Client: The target is the nucleotidyltransferase substrate binding protein from Piscirickettsia salmonis: MTQNQNRPRWVESLENYSKALDSLNKVVELSQQKTLSEFERDSLIKRFEFTYEEAVKTLTRYLEYEGHHDLKGSRTAFRRGVKINLLTDGQDWMDMIECRNAGAHNYSDVKAEKISEKVLNTFYPMLVDFKKKLSDLMEDKG

The starting minibinder is: DDELYGLSYPEIESLYISSQSFLFPILDELVAAADNEEAARAVKAIFDEKKAPFERVRDVDNYKDSLQQ

Folding the sequences together gives this model.
Amino acid sequence: MTQNQNRPRWVESLENYSKALDSLNKVVELSQQKTLSEFERDSLIKRFEFTYEEAVKTLTRYLEYEGHHDLKGSRTAFRRGVKINLLTDGQDWMDMIECRNAGAHNYSDVKAEKISEKVLNTFYPMLVDFKKKLSDLMEDKG
Amino acid sequence: DDELYGLSYPEIESLYISSQSFLFPILDELVAAADNEEAARAVKAIFDEKKAPFERVRDVDNYKDSLQQ
């Protein structure tokens, strides 16, 4: 299938971000019905990691599309996003980096519970809001 | 190990993109198996094995962040 070569890379990345967010949403909705078991919580944390990675990639590609250069890592991208009013909760975005890193290896059940609580209460709503903002930008720019 | 350090940014990004869709069904299986500890641990082991190459993308991102101080 031939892709439209004029479609910005951040729009392609937004599609992957949306798919990852949909996957994360499934377990977020489950958490509203029951207390998550150990393995359901593990799945939630892993889906958060994917969604985070896709969000950062999309942010970076959007900023590059808008002419921002020298974006080397997640913190640089978040600082720039806040500076141009694309992101509003700078410290919470920085905290996501720590939670993404904490979810990489074998952790105690207590640590996994704390990570999942932050995902459910803070990070998931932020990821939803950011995806919505990017979707609105995509439709306005057409 | 330093293997990921030798990869170019386009190579890392290509690897990252190419694997996303196949991992989501495994995470769905993990939730479906959650009431059976032995089955859930087996599914988790499969996920961890297939996810392992993408952990290096995170390591590169953290390294790049340390250079921005």
């Amino acid at each position: 299938m031939t892709q439209n070569q004029n479609r910005p890379r951040w729009v392609e990345s937004l599609e992957n971000y949306s798919k990852a967010l949909d996957s994360l949403n499934k377990v977020v909705e489950l958490s509203q019905q029951k207390t998550l078991s150990e393995f359901e919580r593990d799945s939630l944390i892993k889906r958060f990691e994917f969604t985070y990675e896709e969000a950062v990639k999309t942010l970076t590609r959007y900023l590059e599309y808008e002419g921002h250069h020298d974006l080397k890592g997640s913190r640089t991208a978040f600082r720039r996003g806040v500076k141009i009013n694309l992101l509003t909760d700078g410290q919470d975005w920085m905290d996501m980096i720590e939670c993404r890193n904490a979810g990489a290896h074998n952790y105690s059940d207590v640590k996994a519970e704390k990570i999942s609580e932050k995902v459910l209460n803070t990070f998931y709503p932020m990821l939803v809001d950011f995806k919505k903002k990017l979707s609105d930008l995509m439709e306005d720019k057409g | 190990d330093d293997e990921l350090y030798g990869l170019s940014y386009p190579e890392i990004e290509s690897l990252y993109i190419s694997s996303q869709s196949f991992l989501f069904p495994i995470l769905d299986e993990l939730v479906a198996a959650a009431d059976n500890e032995e089955a859930a641990r087996a599914v988790k082991a499969i996920f961890d094995e297939k996810k392992a190459p993408f952990e290096r993308v995170r390591d590169v991102d953290n390294y790049k962040d340390s250079l921005q101080q």

Where do they meet?

Consultant: The binder's second and third helices lie against a mostly helical face of the target. There, target F39 and F50 offer aromatic surfaces amid many charged residues, including K19, K26, K46, R47, E53, E54, K57 and R61. Every structure and binding outcome here is a prediction, with no measurement behind it.

Client: Take L27Y+R41E+Q68K. Binder L27 packs against target K46, R47 and F50, with backbone hydrogen bonds to S43 and R47. Binder R41 pairs with target E38 and rests on F39, while binder Q68 grazes target K72 and T76.

Consultant: This candidate is predicted to impair binding severely, and it has no reliable pose. Tyrosine may crowd the leucine's niche, and glutamate may repel target E38, but the edits cannot be judged separately.

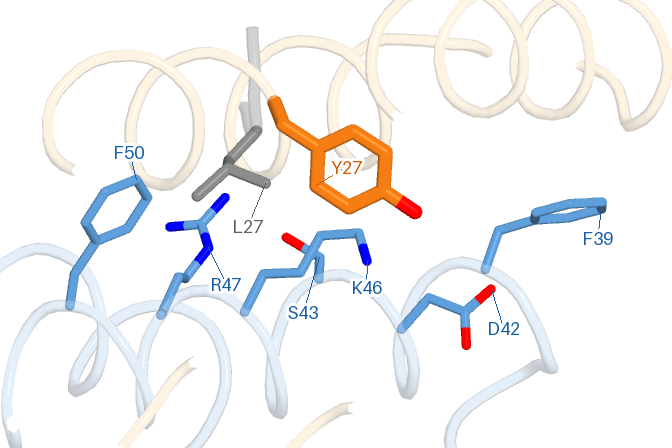
L27Y overlaid on the earlier pose near target K46, R47 and F50, with the old side chain gray, the new one orange and target residues blue. Each close-up shows one of several predicted models, with close polar atoms joined by dashes; only those that persist from model to model count as bonds in the text.

Client: What about L30V? That leucine lies against target F39 and S43.

Consultant: Computed binding goes down, and the binder's placement becomes uncertain. Valine is shorter and less suited to a helix, so it may fail to reach F39.

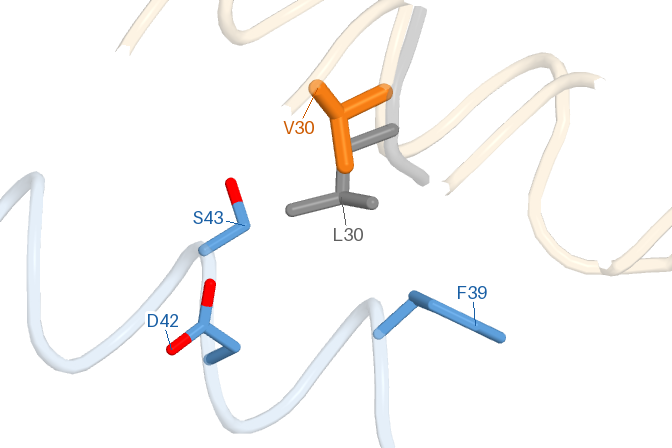
L30V with target F39, D42 and S43.

Client: And F54Y, where the phenylalanine has no consistent contact with the target?

Consultant: It is a better predicted binder and becomes the current lead. The tyrosine makes no lasting contact either. Elsewhere, binder Y16 gains a backbone hydrogen bond to target K57, binder Q20 bonds to target E53, and binder K44 leaves target D42. The benefit may be indirect, as local contacts do not explain it.

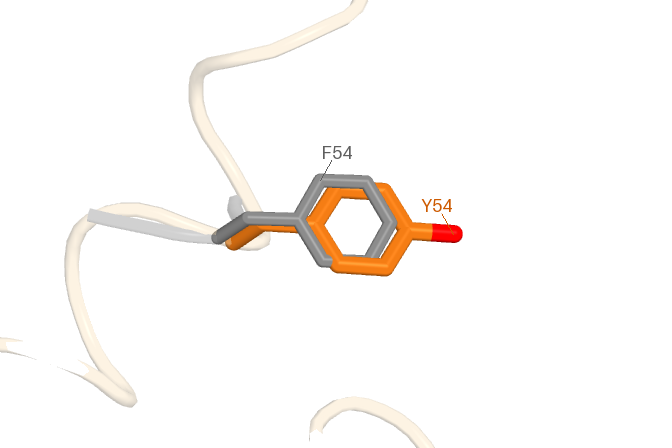
F54Y, with no target residue near enough to draw.

Client: How does I17V+A40M+R41H fare? Binder I17 brushes target K57 and R61, and binder A40 and R41 both lie against target F39.

Consultant: Computed binding drops sharply, with no dependable pose. Methionine may be too large where alanine fits beside F39, though either of the other edits could contribute.

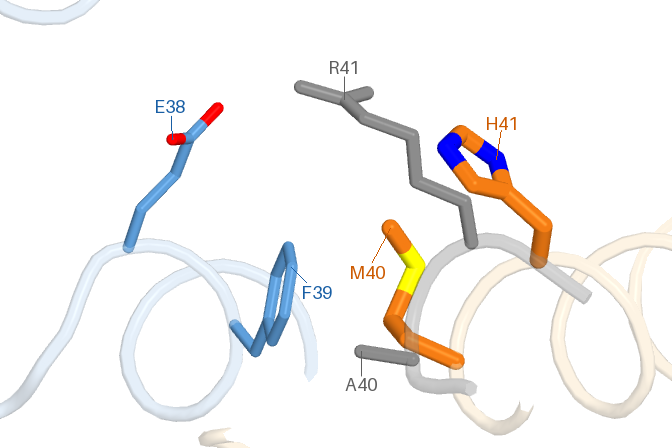
A40M+R41H with target E38 and F39.

Client: What does Y16R do? The tyrosine packs against target K57 and makes a backbone hydrogen bond to it.

Consultant: It is predicted to impair binding. Arginine only skims K57, although binder K44 regains target D42 and binder Q68 bonds to target T76. In this pose, the edit probably trades useful ring packing for a positive charge near a lysine.

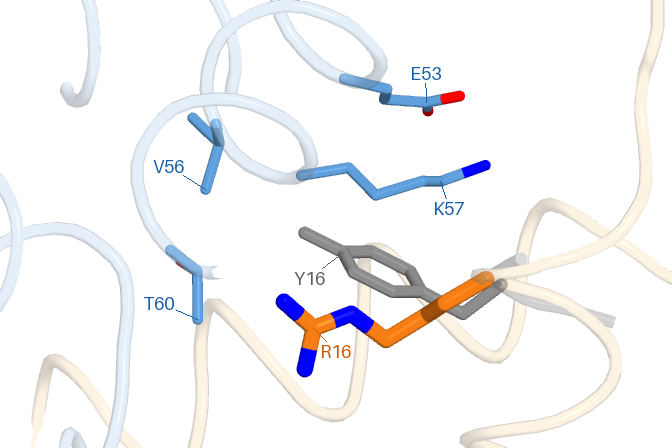
Y16R with target E53, V56, K57 and T60.

Client: And Y9L? That tyrosine has no stable partner on the target.

Consultant: Computed binding is about the same, so the current lead stays. Leucine finds no partner either, which may explain the tolerance. A new salt bridge between binder K51 and target E53 brings no clear advantage.

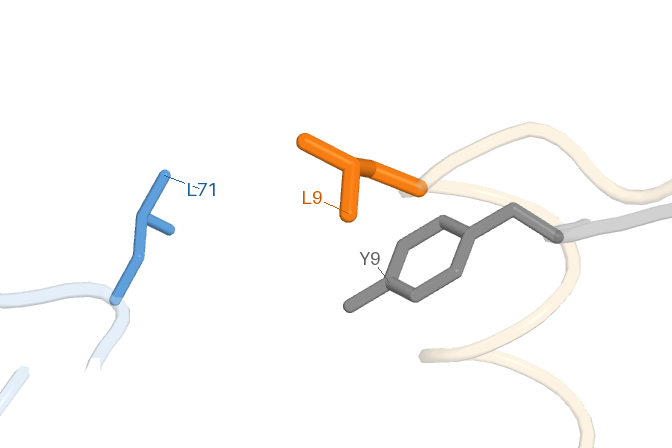
Y9L near target L71, with the old binder overlaid on the new pose.

Client: How about F47Y, whose phenylalanine sits against target K46 and F50?

Consultant: Predicted binding hardly moves, and the edit is not kept. Tyrosine touches the same residues, suggesting that the ring matters and the hydroxyl is tolerated. Binder Y16 gains target E53 and binder D48 pairs with target K46, while binder F24 loses target K19.

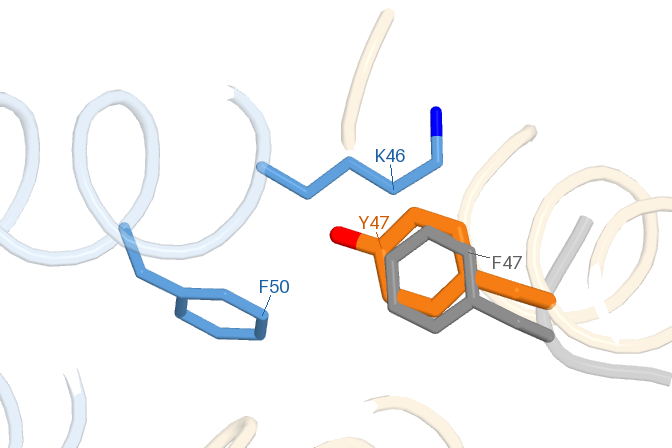
F47Y with target K46 and F50.

Client: Now consider F24L+F47Y+D61F. Binder F24 covers target K19, A20, S23 and F50, and binder F47 meets target K46 and F50. Binder D61 touches target G73 and hydrogen bonds to S74.

Consultant: This is a far better predicted binder, and all three edits enter the current lead. The pose shifts. Binder L24 packs against target F50, Y47 keeps its predecessor's contacts, and F61 lies against target K57. Binder Y16 and Q20 trade their earlier hydrogen bonds for ones to target E54, though binder K51 leaves target F50 and binder E13 nears the like-charged target E12.

A smaller residue at 24 may let the helices resettle, and a ring at 61 suits lysine's hydrocarbon stem. F47Y alone is neutral, which points toward the other edits without separating them.

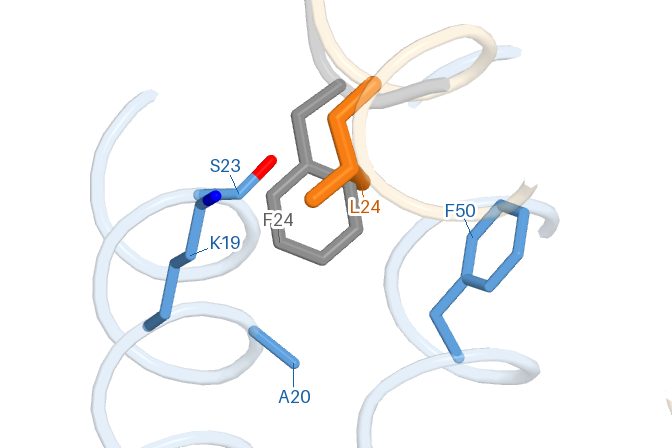
F24L with target K19, A20, S23 and F50.

Client: What happens with V31I? The valine lightly touches target V27, L30, E40, S43 and R47.

Consultant: Computed binding falls steeply. Isoleucine packs more closely against target V27, E40 and S43, while binder Q68 loses target R9. Closer contact need not help: the extra carbon may crowd this spot, although the contacts alone do not explain so large a loss.

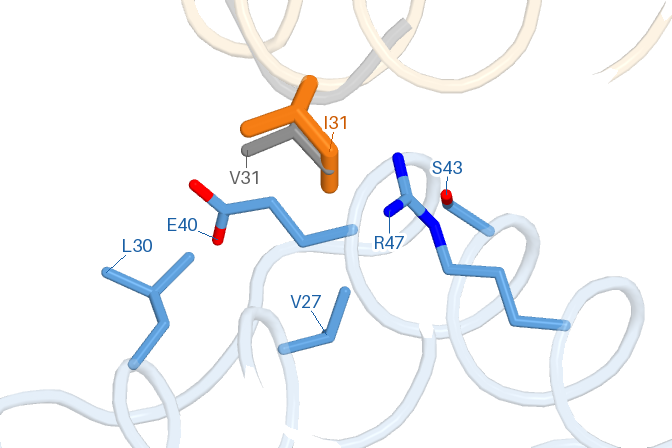
V31I with target V27, L30, E40, S43 and R47.

Client: And S21D, at a serine with no regular target contact?

Consultant: The edit is predicted to improve binding and joins the current lead. Aspartate forms a salt bridge with target K19. The likely gain is a new charge pair that costs no existing contact.

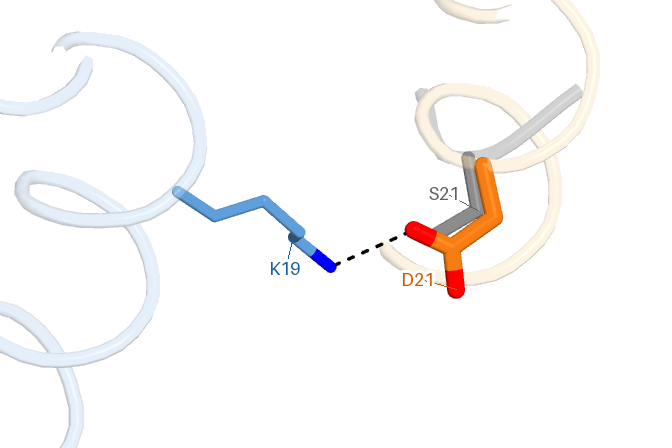
S21D with target K19.

Client: What of D65Q? That aspartate now forms salt bridges with target R9 and R61.

Consultant: It is a poorer predicted binder. Glutamine makes only glancing contact with target K57 and R61. A neutral amide apparently cannot replace a negative charge beside these arginines.

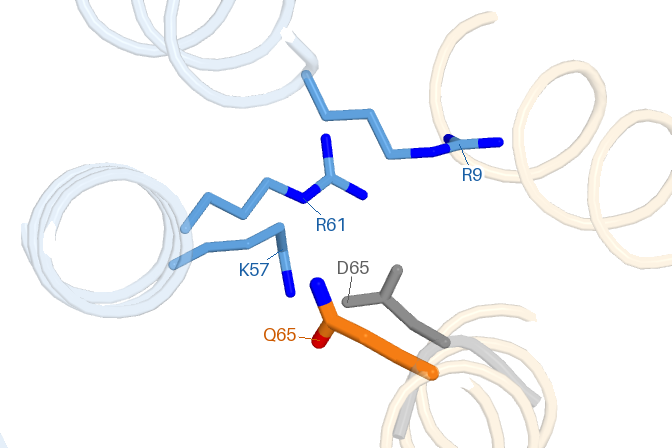
D65Q with target R9, K57 and R61.

Client: Suppose Y16R is made in the current lead, where the tyrosine hydrogen bonds to target E54.

Consultant: Computed binding is essentially unchanged, so tyrosine stays. Arginine forms a salt bridge with E54. Target R61 pairs with binder E13 in place of D65, and binder I17 and K51 gain target N16 and F50, respectively. The same edit probably costs less here because the shifted pose gives it an acidic partner.

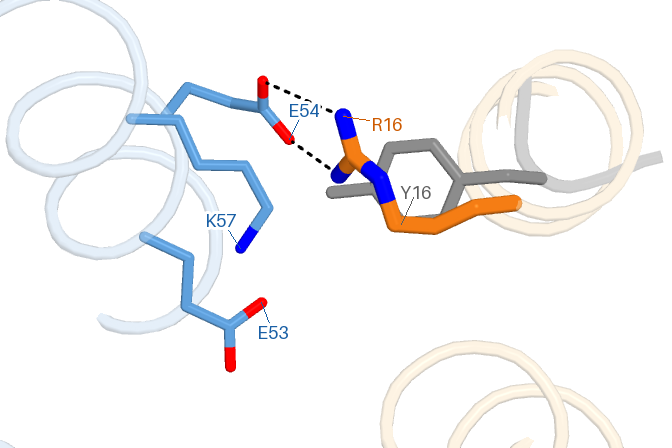
Y16R with target E53, E54 and K57.

Client: How about Y16N+K51N+Q68V? Binder Y16 bonds to target E54, binder K51 pairs with target E49, and binder Q68 just reaches target R9.

Consultant: Computed binding goes down. The pose moves, leaving binder N16 barely in reach of target E53 and binder N51 of target K46. Binder V68 packs against target K72 and makes a backbone hydrogen bond to R75. Some contacts appear elsewhere, but binder D28 loses target K26 and binder Y9 loses target R61. The short asparagines may be unable to reach the acidic partners, though no single edit can be blamed.

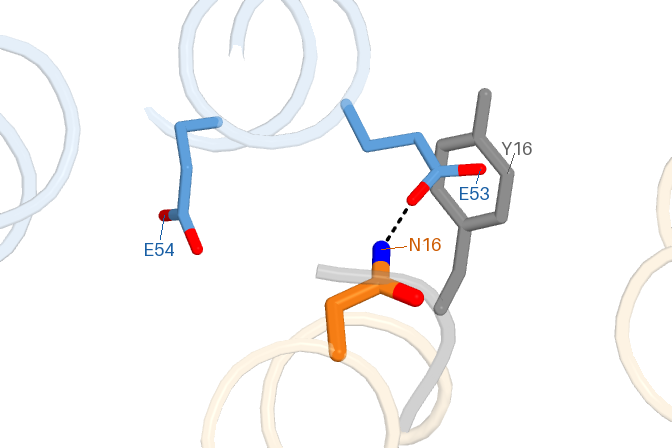
Y16N near target E53 and E54, with the old binder overlaid on the new pose.

Client: And D28Y? The aspartate makes salt bridges to target K26 and R47.

Consultant: It is a much poorer predicted binder, with no trustworthy pose. Tyrosine removes the charge and adds bulk between basic side chains, and both changes plausibly hurt.

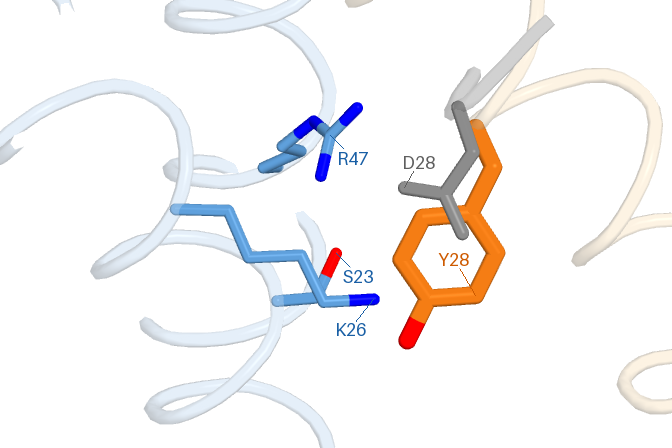
D28Y overlaid on the earlier pose near target S23, K26 and R47.

Client: What does R41I do, given that the arginine rests on target F39?

Consultant: Predicted binding holds level, and the current lead is retained. Isoleucine also packs against F39, and binder D65 adds a backbone hydrogen bond to target R9. This position seems to need a hydrocarbon surface more than a charge.

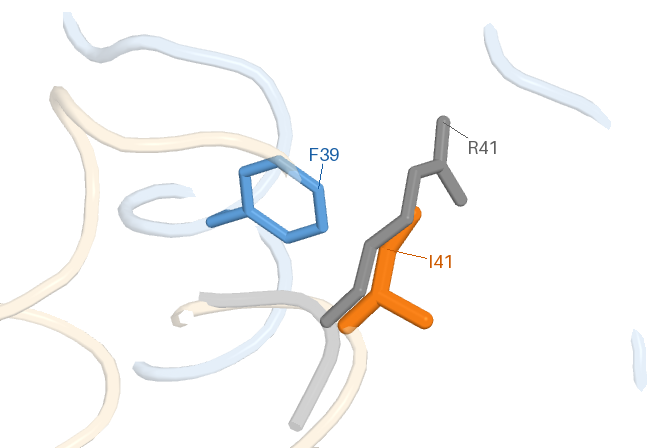
R41I with target F39.

Client: And Y9F? The tyrosine now hydrogen bonds to target R61.

Consultant: Computed binding stays much the same, so the edit is not adopted. Phenylalanine cannot make that bond and only brushes target R9 and R61. The bond probably contributes little.

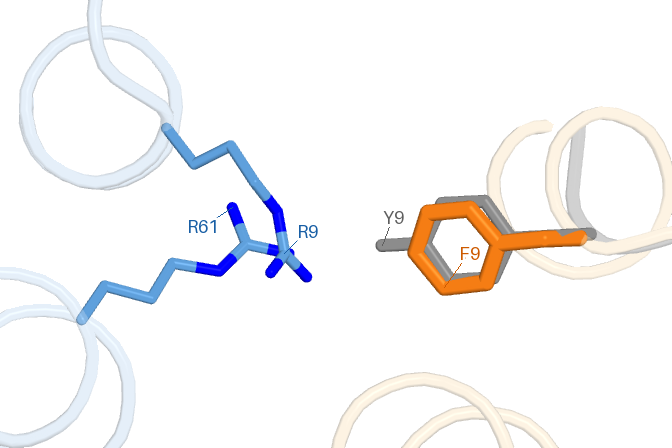
Y9F with target R9 and R61.

Client: What about Y47R, where the ring lies along target K46?

Consultant: It is predicted to impair binding heavily, and no convincing pose emerges. Phenylalanine and tyrosine both serve here, so the likely trouble is losing the ring while putting a positive charge beside K46.

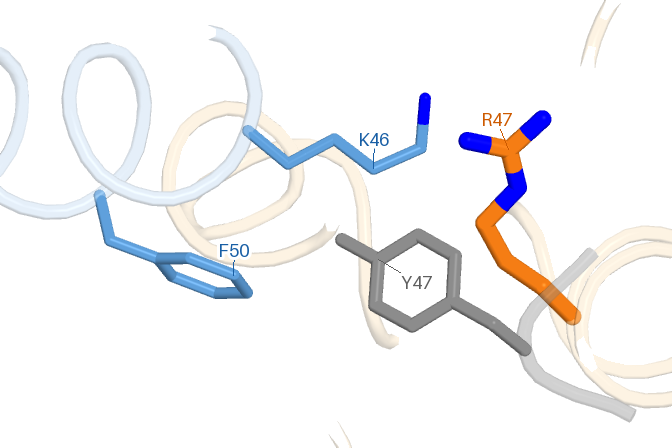
Y47R overlaid on the earlier pose near target K46 and F50.

Client: And L27I? The leucine still nestles against target K46, R47 and F50, with backbone hydrogen bonds to S43 and R47.

Consultant: Computed binding goes down a long way, and the pose is uncertain. Isoleucine is the same size but branches nearer the backbone, which suggests that this niche demands leucine's shape. That would also fit the earlier candidate containing L27Y.

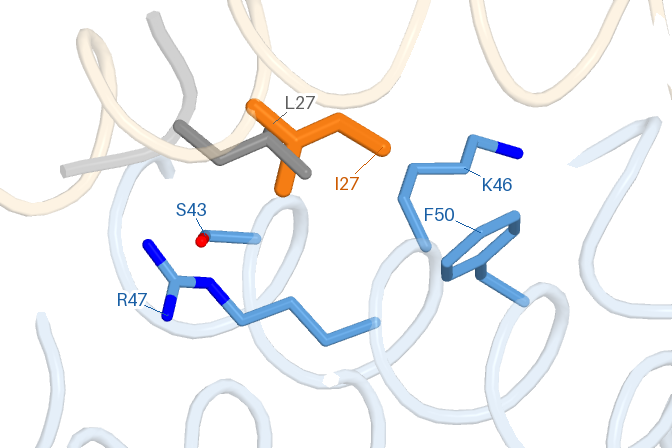
L27I with target S43, K46, R47 and F50.

Client: Which design comes out best overall?

Consultant: The one carrying S21D+F24L+F47Y+F54Y+D61F. It is a far better predicted binder than the start, with a confidently modelled interface in which binder Y54 now packs against target F50. Its sequence is: DDELYGLSYPEIESLYISSQDFLLPILDELVAAADNEEAARAVKAIYDEKKAPYERVRDVFNYKDSLQQ

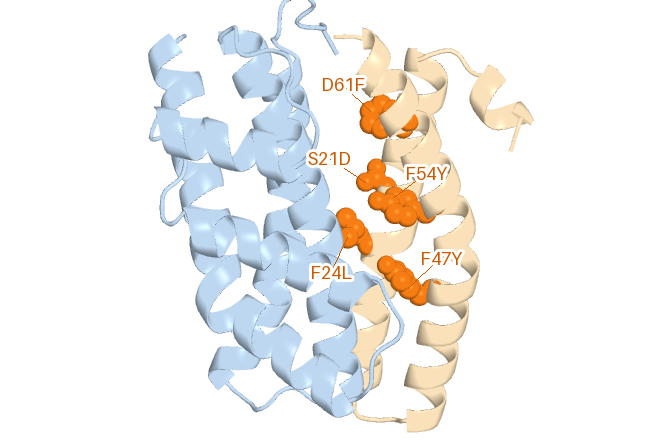
The whole final complex, with the target pale blue, the binder pale orange and side chains that differ from the start as orange spheres.

Client: So what does this target want from a binder?

Consultant: The predictions favor a closely fitted hydrophobic core. Binder L23, L24, L27 and Y54 gather around target F50, and binder L30 and A40 meet target F39. Among the residues tried, leucine is preferred at binder positions 27 and 30, valine at 31, and an aromatic ring at 47 against target K46. Binder F61 on target K57 and L24 are supported only as part of a combined change.

Around that core, the predictions favor acidic binder residues facing the target's basic ones: D21 with K19, D28 with K26 and R47, and D65 with R9 and R61. Binder Y16 and Q20 supply hydrogen bonds to target E54, and arginine can serve at 16 when it reaches that glutamate. Binder positions 9 and 41 tolerate the hydrophobic replacements tried alone.

The changes to avoid are branching near the backbone at binder 27 or 30, extra bulk at 31, a positive charge in place of the ring at 47, and loss of the acid at 28 or 65. In the core, even a conservative edit can cost a great deal of predicted binding.